The binder covers a patch of bacterial arsenate reductase made of loops and adjoining stretches of helix, where lysine and arginine side chains lie among serines, threonines and a methionine.

Target sequence: MMVYGIKNCSTVKKALTWFDSHKIKYDFCDLKEDPIDEATLNAWFKKLPGHLTWDMLINKSSMTWRNLSEREKKLADKQESAIQLIIEKPTVMKRPLVAIDKKVVSLGFNEAIFKQLFKK

Starting minibinder, 78 residues: QSHHRASRAMRKLRRLIARMESGSFSPSSLAILQSLYAAAQEAKARGEDPDEIIDDFLADLDSYGFTEEEKAVLRQLQ

The two are predicted to dock like this:
């Protein structure tokens, strides 16, 4: 199980603390150190679970989004250009992102959702 | 249950902005922090956690062009 995020982000820390307290094993990918490649993003967008849509990976509440030009914001209108936006500005992506077998299973942290997903 | 109380991080940020208006920091640094405060307030109005907005900003602090002295002060918002 892979967790993607930025280590100092409080929502990411909450998720990792929750996994540790429930003895759930994970690997962590820091987006500031190891950027997500295009092939990984394409695979995620292709196989999202039924309750997630690709636009949910773009965090329009973030300062990164707020600081985008109108031209850059238009990149989020289509899947292929949204992937390029995430590659160029990884902090626009919703965090944490949890993946199992290269498929996204959750975005952000919610304890009730995590309890249901991980049967705790 | 969560009550809509003022964020501690938002209060610290508001006080920091007031200090910078007295001329301690550059106008561009002040403008960035005012934009951050506005974004956190907008998130709170939507029922989101404003502290997540501030934490996301702090996680990418190096991208904003602050001096090392300014960054040291800003890290105290956590």
């Amino acid at each position: 199980m892979m967790v993607y995020g930025i280590k100092n982000c409080s929502t990411v820390k909450k998720a990792l603390t929750w996994f540790d307290s429930h003895k759930i094993k994970y690997d962590f990918c820091d987006l500031k150190e190891d950027p997500i490649d295009e092939a990984t993003l394409n695979a995620w967008f292709k196989k999202l679970p039924g309750h997630l849509t690709w636009d949910m990976l773009i965090n329009k509440s973030s300062m990164t989004w707020r600081n985008l030009s109108e031209r850059e914001k238009k990149l989020a209108d289509k899947q292929e250009s949204a992937i390029q936006l995430i590659i160029e500005k990884p902090t626009v992506m919703k965090r944490p992102l949890v993946a199992i077998d290269k498929k996204v299973v959750s975005l952000g942290f919610n304890e009730a959702i995590f309890k249901q997903l991980f049967k705790k | 249950q969560s009550h809509h109380r003022a964020s501690r991080a938002m209060r610290k940020l508001r006080r920091l902005i007031a200090r910078m208006e007295s001329g301690s920091f550059s106008p561009s640094s002040l403008a960035i922090l005012q934009s951050l405060y506005a974004a956190a307030q907008e998130a709170k109005a939507r029922g989101e956690d404003p502290d997540e907005i501030i934490d996301d900003f702090l996680a990418d602090l190096d991208s904003y062009g602050f001096t090392e002295e300014e960054k040291a002060v800003l890290r105290q918002l956590q």

All structures and changes in binding described here come from computation, not experiment.

At the start, binder helix 2 meets target Arg66 through Ser35, Ala39 and Glu42. Binder Leu36 and Phe57 rest against target Met63, while binder Arg46, Glu48 and Ile53 surround target Ser61. Along binder helix 3, Asp55 engages target Ser10, Asp56 pairs with target Arg95, and Asp60 reaches target Lys32 and Thr91. Each design is compared with its parent sequence, the best one up to that point.

S35D, in helix 2, ranks better than the starting sequence. The serine's hydrogen bond to target Arg66 gives way to a salt bridge, and the aspartate also lies against the arginine. A negative charge probably suits this positive partner better than a neutral hydroxyl does. Asp35 enters the parent sequence.

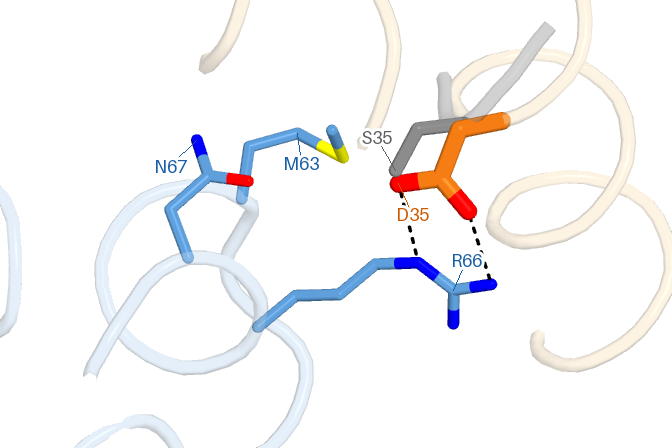
S35D beside target Met63, Arg66 and Asn67, with the old side chain gray, the new one orange and target residues blue. The close-ups each come from a single predicted structure, whose polar contacts are dashed; the discussion ignores those that don't recur across predictions.

D51T and E52K together, early in helix 3, bring a large predicted loss, and the binder can no longer be placed reliably. In the parent sequence, Asp51 only grazes target Ser10, whereas Glu52 forms a salt bridge with target Lys94. Repulsion between lysines is a plausible cause, although the substitutions are not tested apart. Both are dropped.

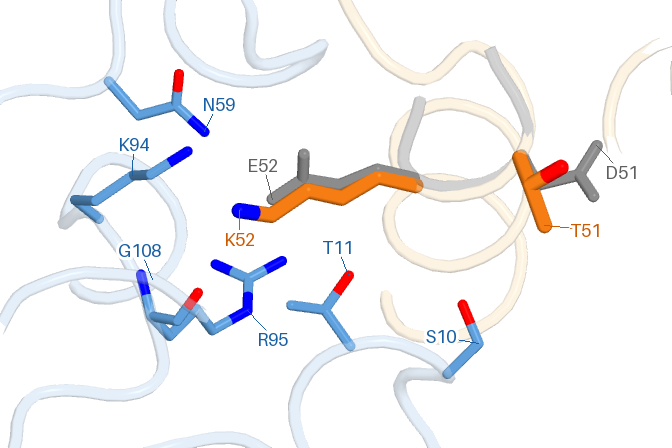
D51T and E52K laid onto the parent's pose, near target Ser10, Thr11, Lys94 and Arg95.

I32M, in helix 2, is inferior by the score. Isoleucine has no stable contact here, and the longer methionine reaches target Asn67. Binder Asp60 gains a hydrogen bond to target Thr91, but those from binder Asp55 to the target Ser10 backbone and from binder Tyr64 to target Asn67 disappear. These losses may outweigh the additions, and Ile32 stays.

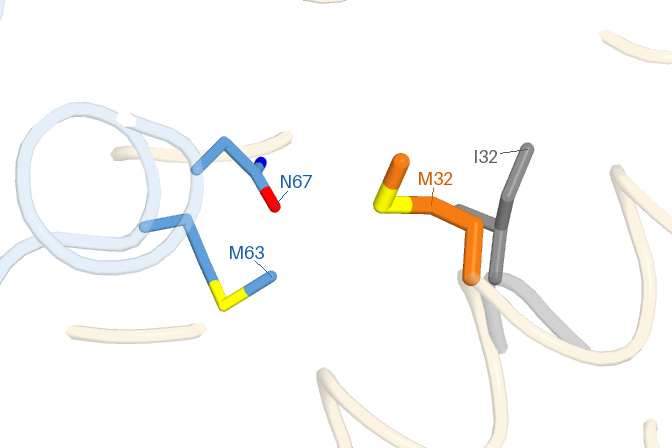
I32M with target Met63 and Asn67.

With K12R in helix 1 and A38E in helix 2, predicted binding is reduced. Neither side chain at position 12 holds a contact with the target. Glu38 forms a salt bridge with target Arg66, which the alanine hardly reaches, and binder Asp56 adds a hydrogen bond to target Asn59. These contacts do not explain the loss, and neither substitution is kept.

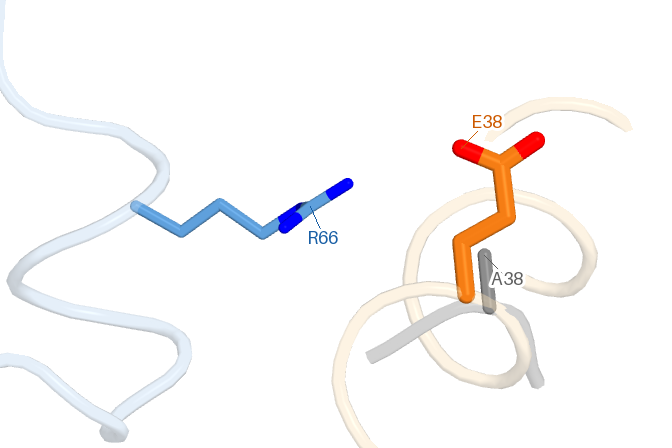
A38E with target Arg66.

A59S, in helix 3, gives a predicted gain. Alanine sits against target Ile6 and makes a backbone hydrogen bond to target Lys32; serine instead lies against target Cys9 and hydrogen bonds to target Arg95. Binder Asp60 gains a salt bridge with target Lys32, while binder Tyr64 loses its bond to target Asn67. A small hydroxyl seems to suit this polar spot, and Ser59 is carried forward.

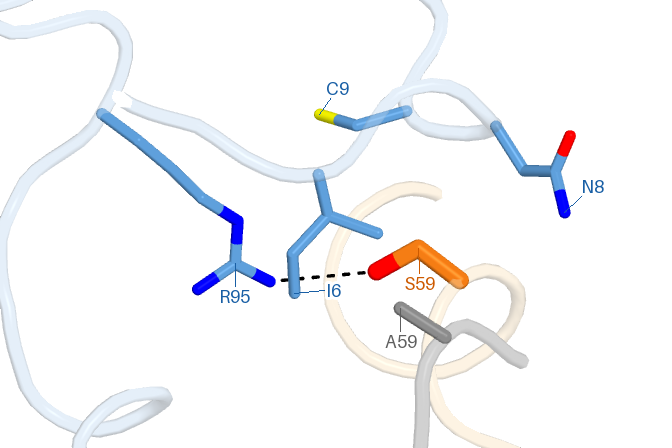
A59S among target Ile6, Asn8, Cys9 and Arg95.

I32M, now on the parent sequence containing Ser59, leaves predicted binding about unchanged. Isoleucine skims target Met63, and methionine only brushes target Met63 and Asn67. The longer side chain shows no benefit in either background, so Ile32 remains.

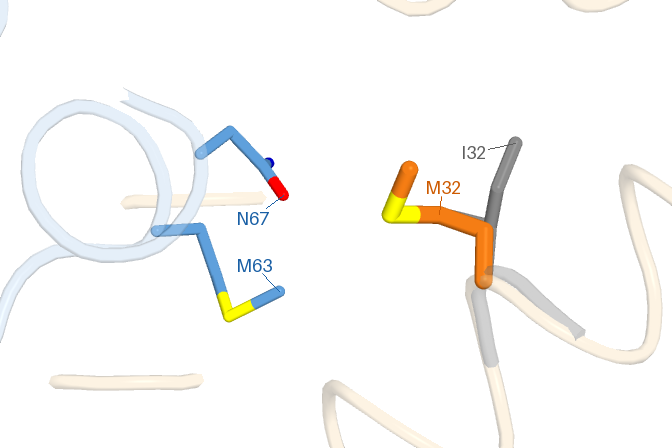
I32M next to target Met63 and Asn67.

The design combining R14K, I53V and Y64F is superior by the score. Position 14, in helix 1, has no lasting target contact either way, and Val53, in helix 3, largely withdraws from target Ser61. In the loop after helix 3, Phe64 settles against target Met63, where tyrosine only skirts target Met63, Thr64 and Asn67. Binder Asp35 stops packing against target Arg66. Better hydrophobic contact with the methionine could explain the gain, but no substitution can be credited alone. All three are kept.

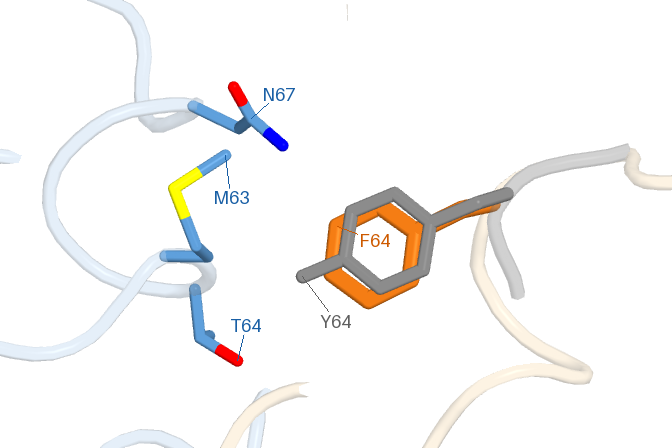
Y64F with target Met63, Thr64 and Asn67.

S59A, which restores the original helix 3 residue, ranks worse. Alanine preserves the contact with target Cys9 but lacks the hydroxyl that bonds to target Arg95. This supports a polar role for Ser59, which stays.

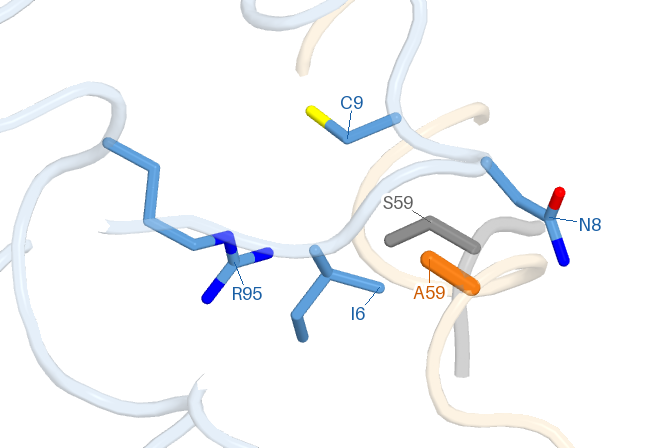
S59A among target Ile6, Asn8, Cys9 and Arg95.

E42W, in helix 2, sharply reduces predicted binding. The salt bridge to target Arg66 is gone, and tryptophan finds no stable contact in its place. Binder Asp56 makes additional contacts with target Asn59 and Arg95, but these apparently cannot replace the charge pair. The parent sequence keeps Glu42.

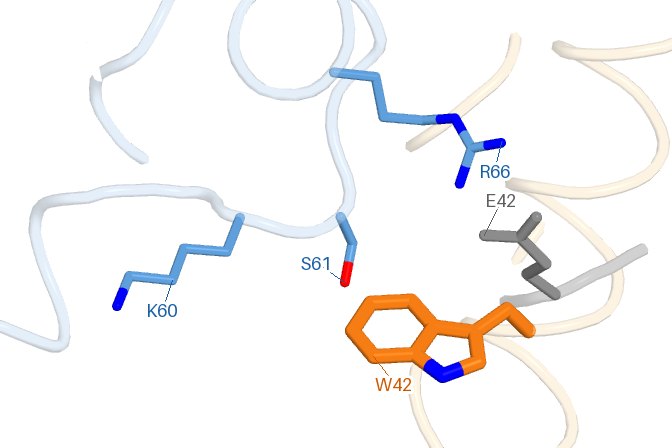
E42W near target Lys60, Ser61 and Arg66.

F66M, in the loop after helix 3, ranks better and joins the parent sequence. Neither side chain engages the target steadily, although binder Asp56 gains a backbone hydrogen bond to target Arg95. The effect may be indirect, perhaps through the binder's own packing; the contacts leave the cause open.

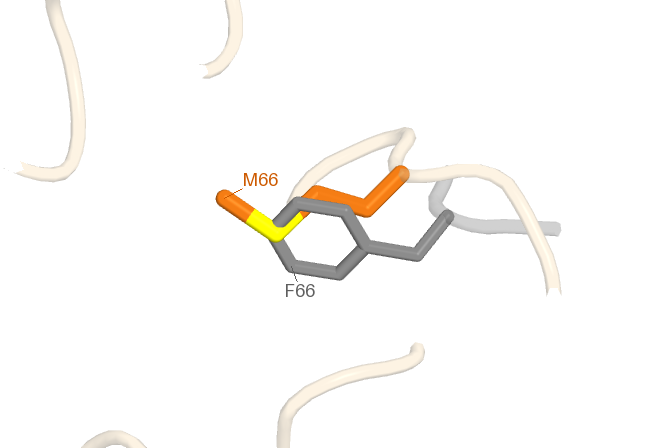
F66M, with no target residue close enough to be drawn.

D56N, in helix 3, is far inferior by the score. Aspartate holds target Arg95 by a salt bridge and a backbone hydrogen bond. The neutral asparagine instead lies against target Ser62 and hydrogen bonds with target Met63, Thr64 and Thr91. Binder Ser59 and Asp60 also find new hydrogen bonds, but lose, respectively, the packing on target Cys9 and the salt bridge to target Lys32. Neutral bonds seem a poor exchange for charge pairing here, and Asp56 is retained.

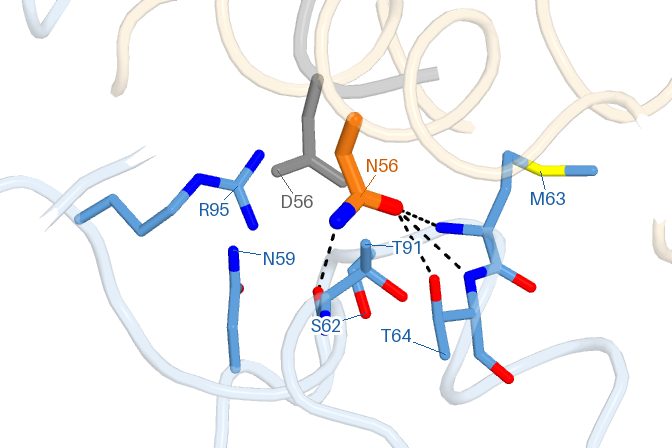
D56N with target Ser62, Met63, Thr64, Thr91 and Arg95.

E42A produces a large predicted loss and is discarded. Alanine, like tryptophan, leaves this helix 2 position without its salt bridge to target Arg66. Since a small and a bulky replacement both fare badly, the missing carboxylate is a likelier cause than crowding.

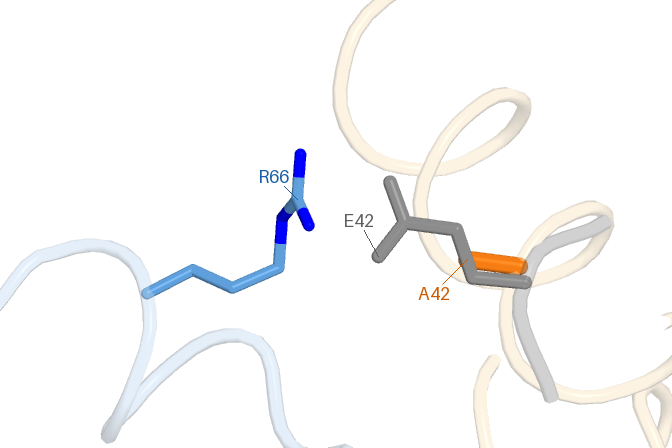
E42A with target Arg66.

I32V and D35L in helix 2, combined with D56L in helix 3, rank far worse, with no dependable model of the complex. Ile32 has only marginal contact with target Met63 in the parent sequence, but Asp35 and Asp56 pair with target Arg66 and Arg95, respectively. Leucine cannot balance either charge, which probably matters, though each substitution's share is unknown. None is adopted.

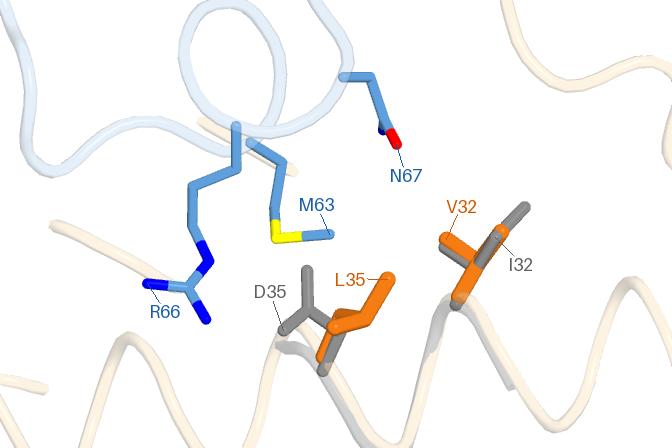
D35L and I32V laid onto the parent's pose, beside target Met63, Arg66 and Asn67.

With D35W in helix 2 and E52F in helix 3, predicted binding is greatly reduced, and the binder's placement becomes uncertain. Aromatic rings replace the acids that pair with target Arg66 and Lys94. Lost charge, added bulk or both may be responsible, at either position. The parent sequence stands.

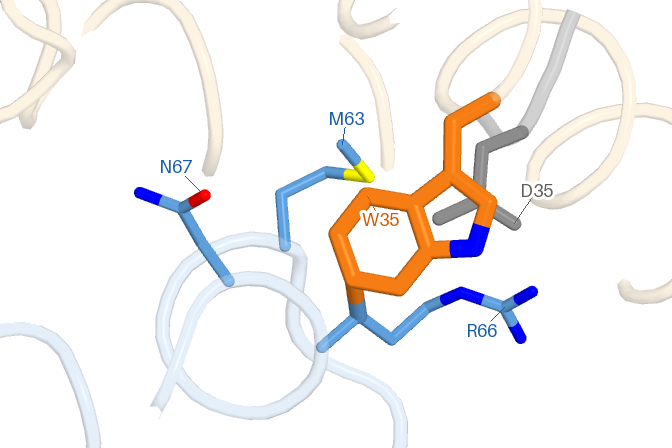
D35W with target Met63, Arg66 and Asn67.

D56Q ranks far worse. Glutamine still lies against target Arg95 and hydrogen bonds to target Asn59, but forms no salt bridge. Elsewhere on binder helix 3, Ser59 gains a backbone bond to target Lys32, while Asp55 loses contacts with target Cys9 and the Ser10 backbone, and Asp60 loses its hydrogen bond to target Thr91. Both amides thus point to a need for negative charge, and Asp56 stays.

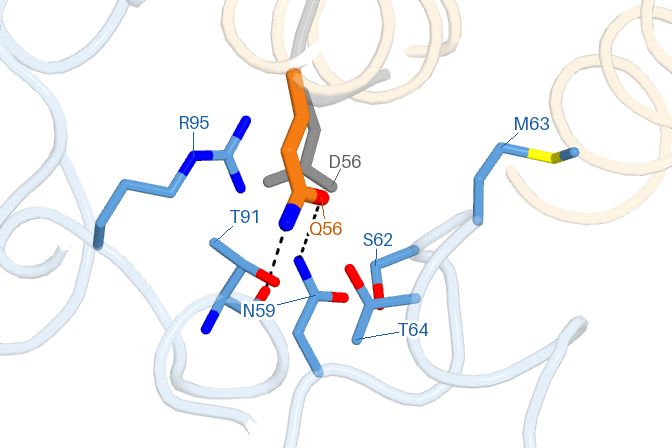
D56Q with target Asn59, Ser62, Thr91 and Arg95.

L36F, in helix 2, leads to a large predicted loss. Leucine fits against target Met63, whereas the phenylalanine design has no trustworthy bound arrangement. Both residues are hydrophobic, so the larger, rigid ring probably does not fit the space. Leu36 is kept.

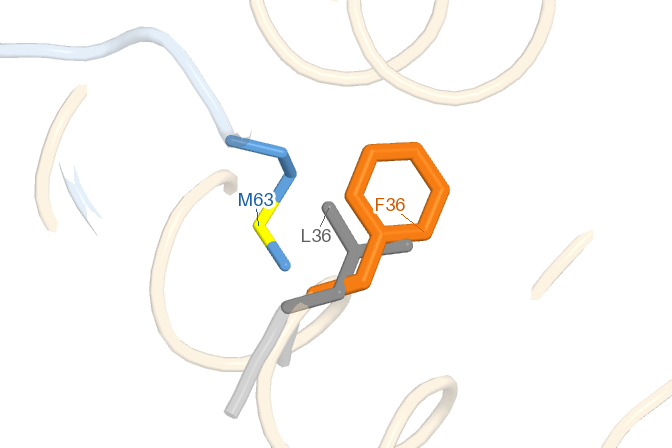
L36F with target Met63.

D60K, in helix 3, is far inferior by the score, and no convincing complex emerges. Aspartate pairs with target Lys32 and both touches and hydrogen bonds to target Thr91. Lysine would put a positive charge near target Lys32 and Arg95, where repulsion is likely. Asp60 remains.

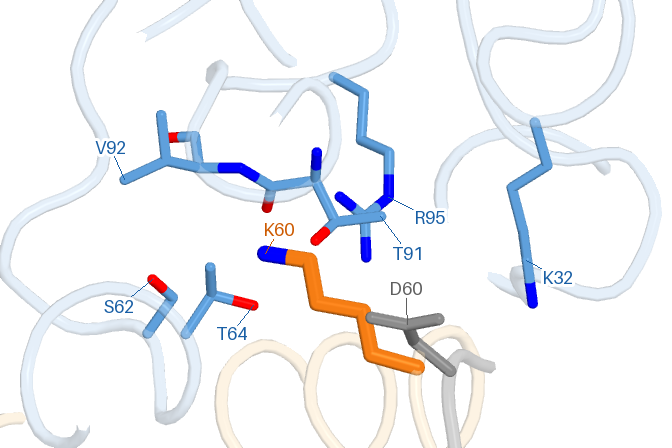
D60K laid onto the parent's pose, near target Lys32, Thr64, Thr91 and Arg95.

S63D in helix 3 and Q78R at the C terminus together improve predicted binding. Asp63 hydrogen bonds to target Thr91, where serine has no stable contact, and Arg78 bonds to the backbone of target Asn8, which glutamine scarcely reaches. Binder Asp60 switches its salt bridge from target Lys32 to Arg95, and binder Asp56 packs against that same arginine. Binder Ser59 trades its bond to target Arg95 for a backbone bond to target Lys32, and binder Asp55 leaves target Cys9. Either new side chain, or the rearrangement, could account for the gain. Both substitutions are carried forward.

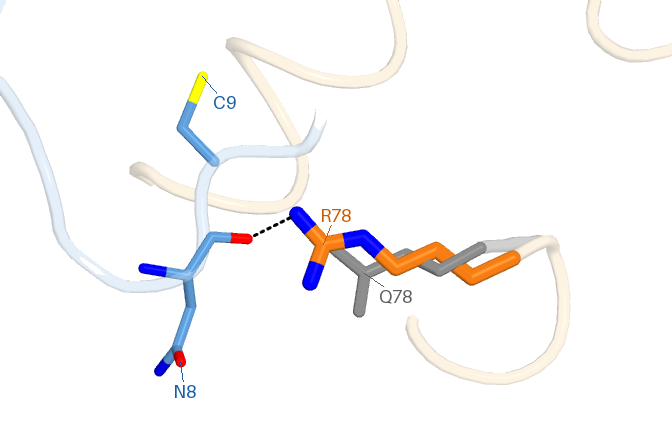
Q78R with target Asn8 and Cys9.

D35Q, in helix 2, ranks worse and is not kept. Glutamine maintains contact with target Met63 but gives up the salt bridge to target Arg66, and binder Ser59 loses its backbone bond to target Lys32. As with the original serine, a neutral polar group appears less suited to this position than an acid.

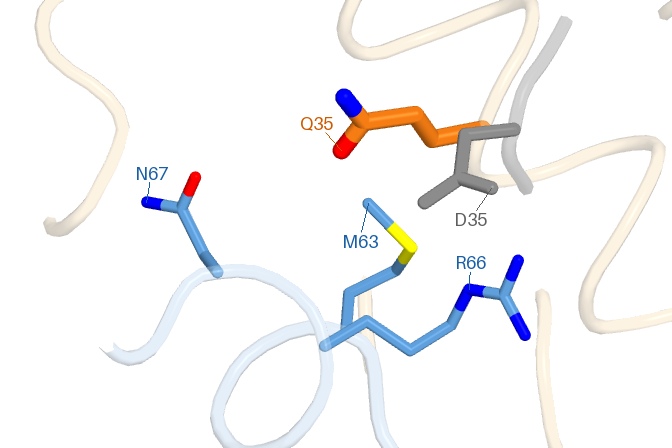
D35Q with target Met63, Arg66 and Asn67.

The best design overall carries R14K, S35D, I53V, A59S, S63D, Y64F, F66M and Q78R. It ranks far better than the start, and its interface is predicted with confidence.

Final sequence: QSHHRASRAMRKLKRLIARMESGSFSPSSLAILQDLYAAAQEAKARGEDPDEVIDDFLSDLDDFGMTEEEKAVLRQLR

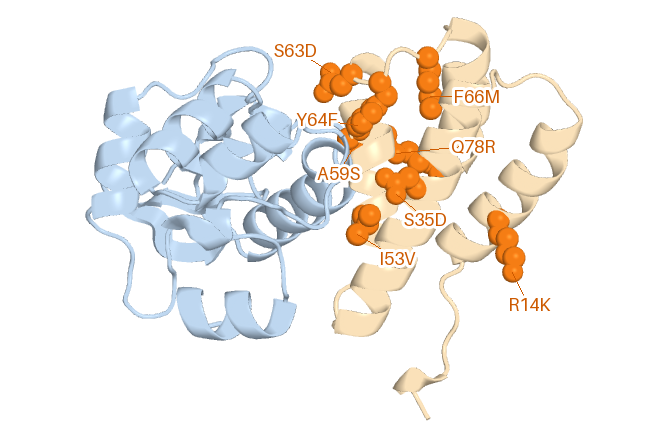
The whole final complex, with the target pale blue, the binder pale orange and the side chains that differ from the start as orange spheres.

The predictions favor a binder that sets acids against this target's basic residues. The clearest cases are binder Glu42 and Asp35 facing target Arg66, and binder Asp56 facing target Arg95. An acid is also favored at binder position 60, near target Lys32 and Arg95, and probably at position 52, facing target Lys94, though that evidence comes only from combined substitutions. Around target Met63, the preferred design places hydrophobic binder residues: Leu36, the untested Phe57, and Phe64, which arrives with other changes. Serine is favored over alanine at binder position 59, and methionine over phenylalanine at position 66, while binder Asp63 and Arg78 are supported only as a pair.

The predictions argue against reversing or neutralizing the interface acids, even with similar amides, and against an aromatic ring at binder position 36. They also give no reason to lengthen binder residue 32, or to accept a new contact at the price of an established salt bridge to target Arg66 or Arg95.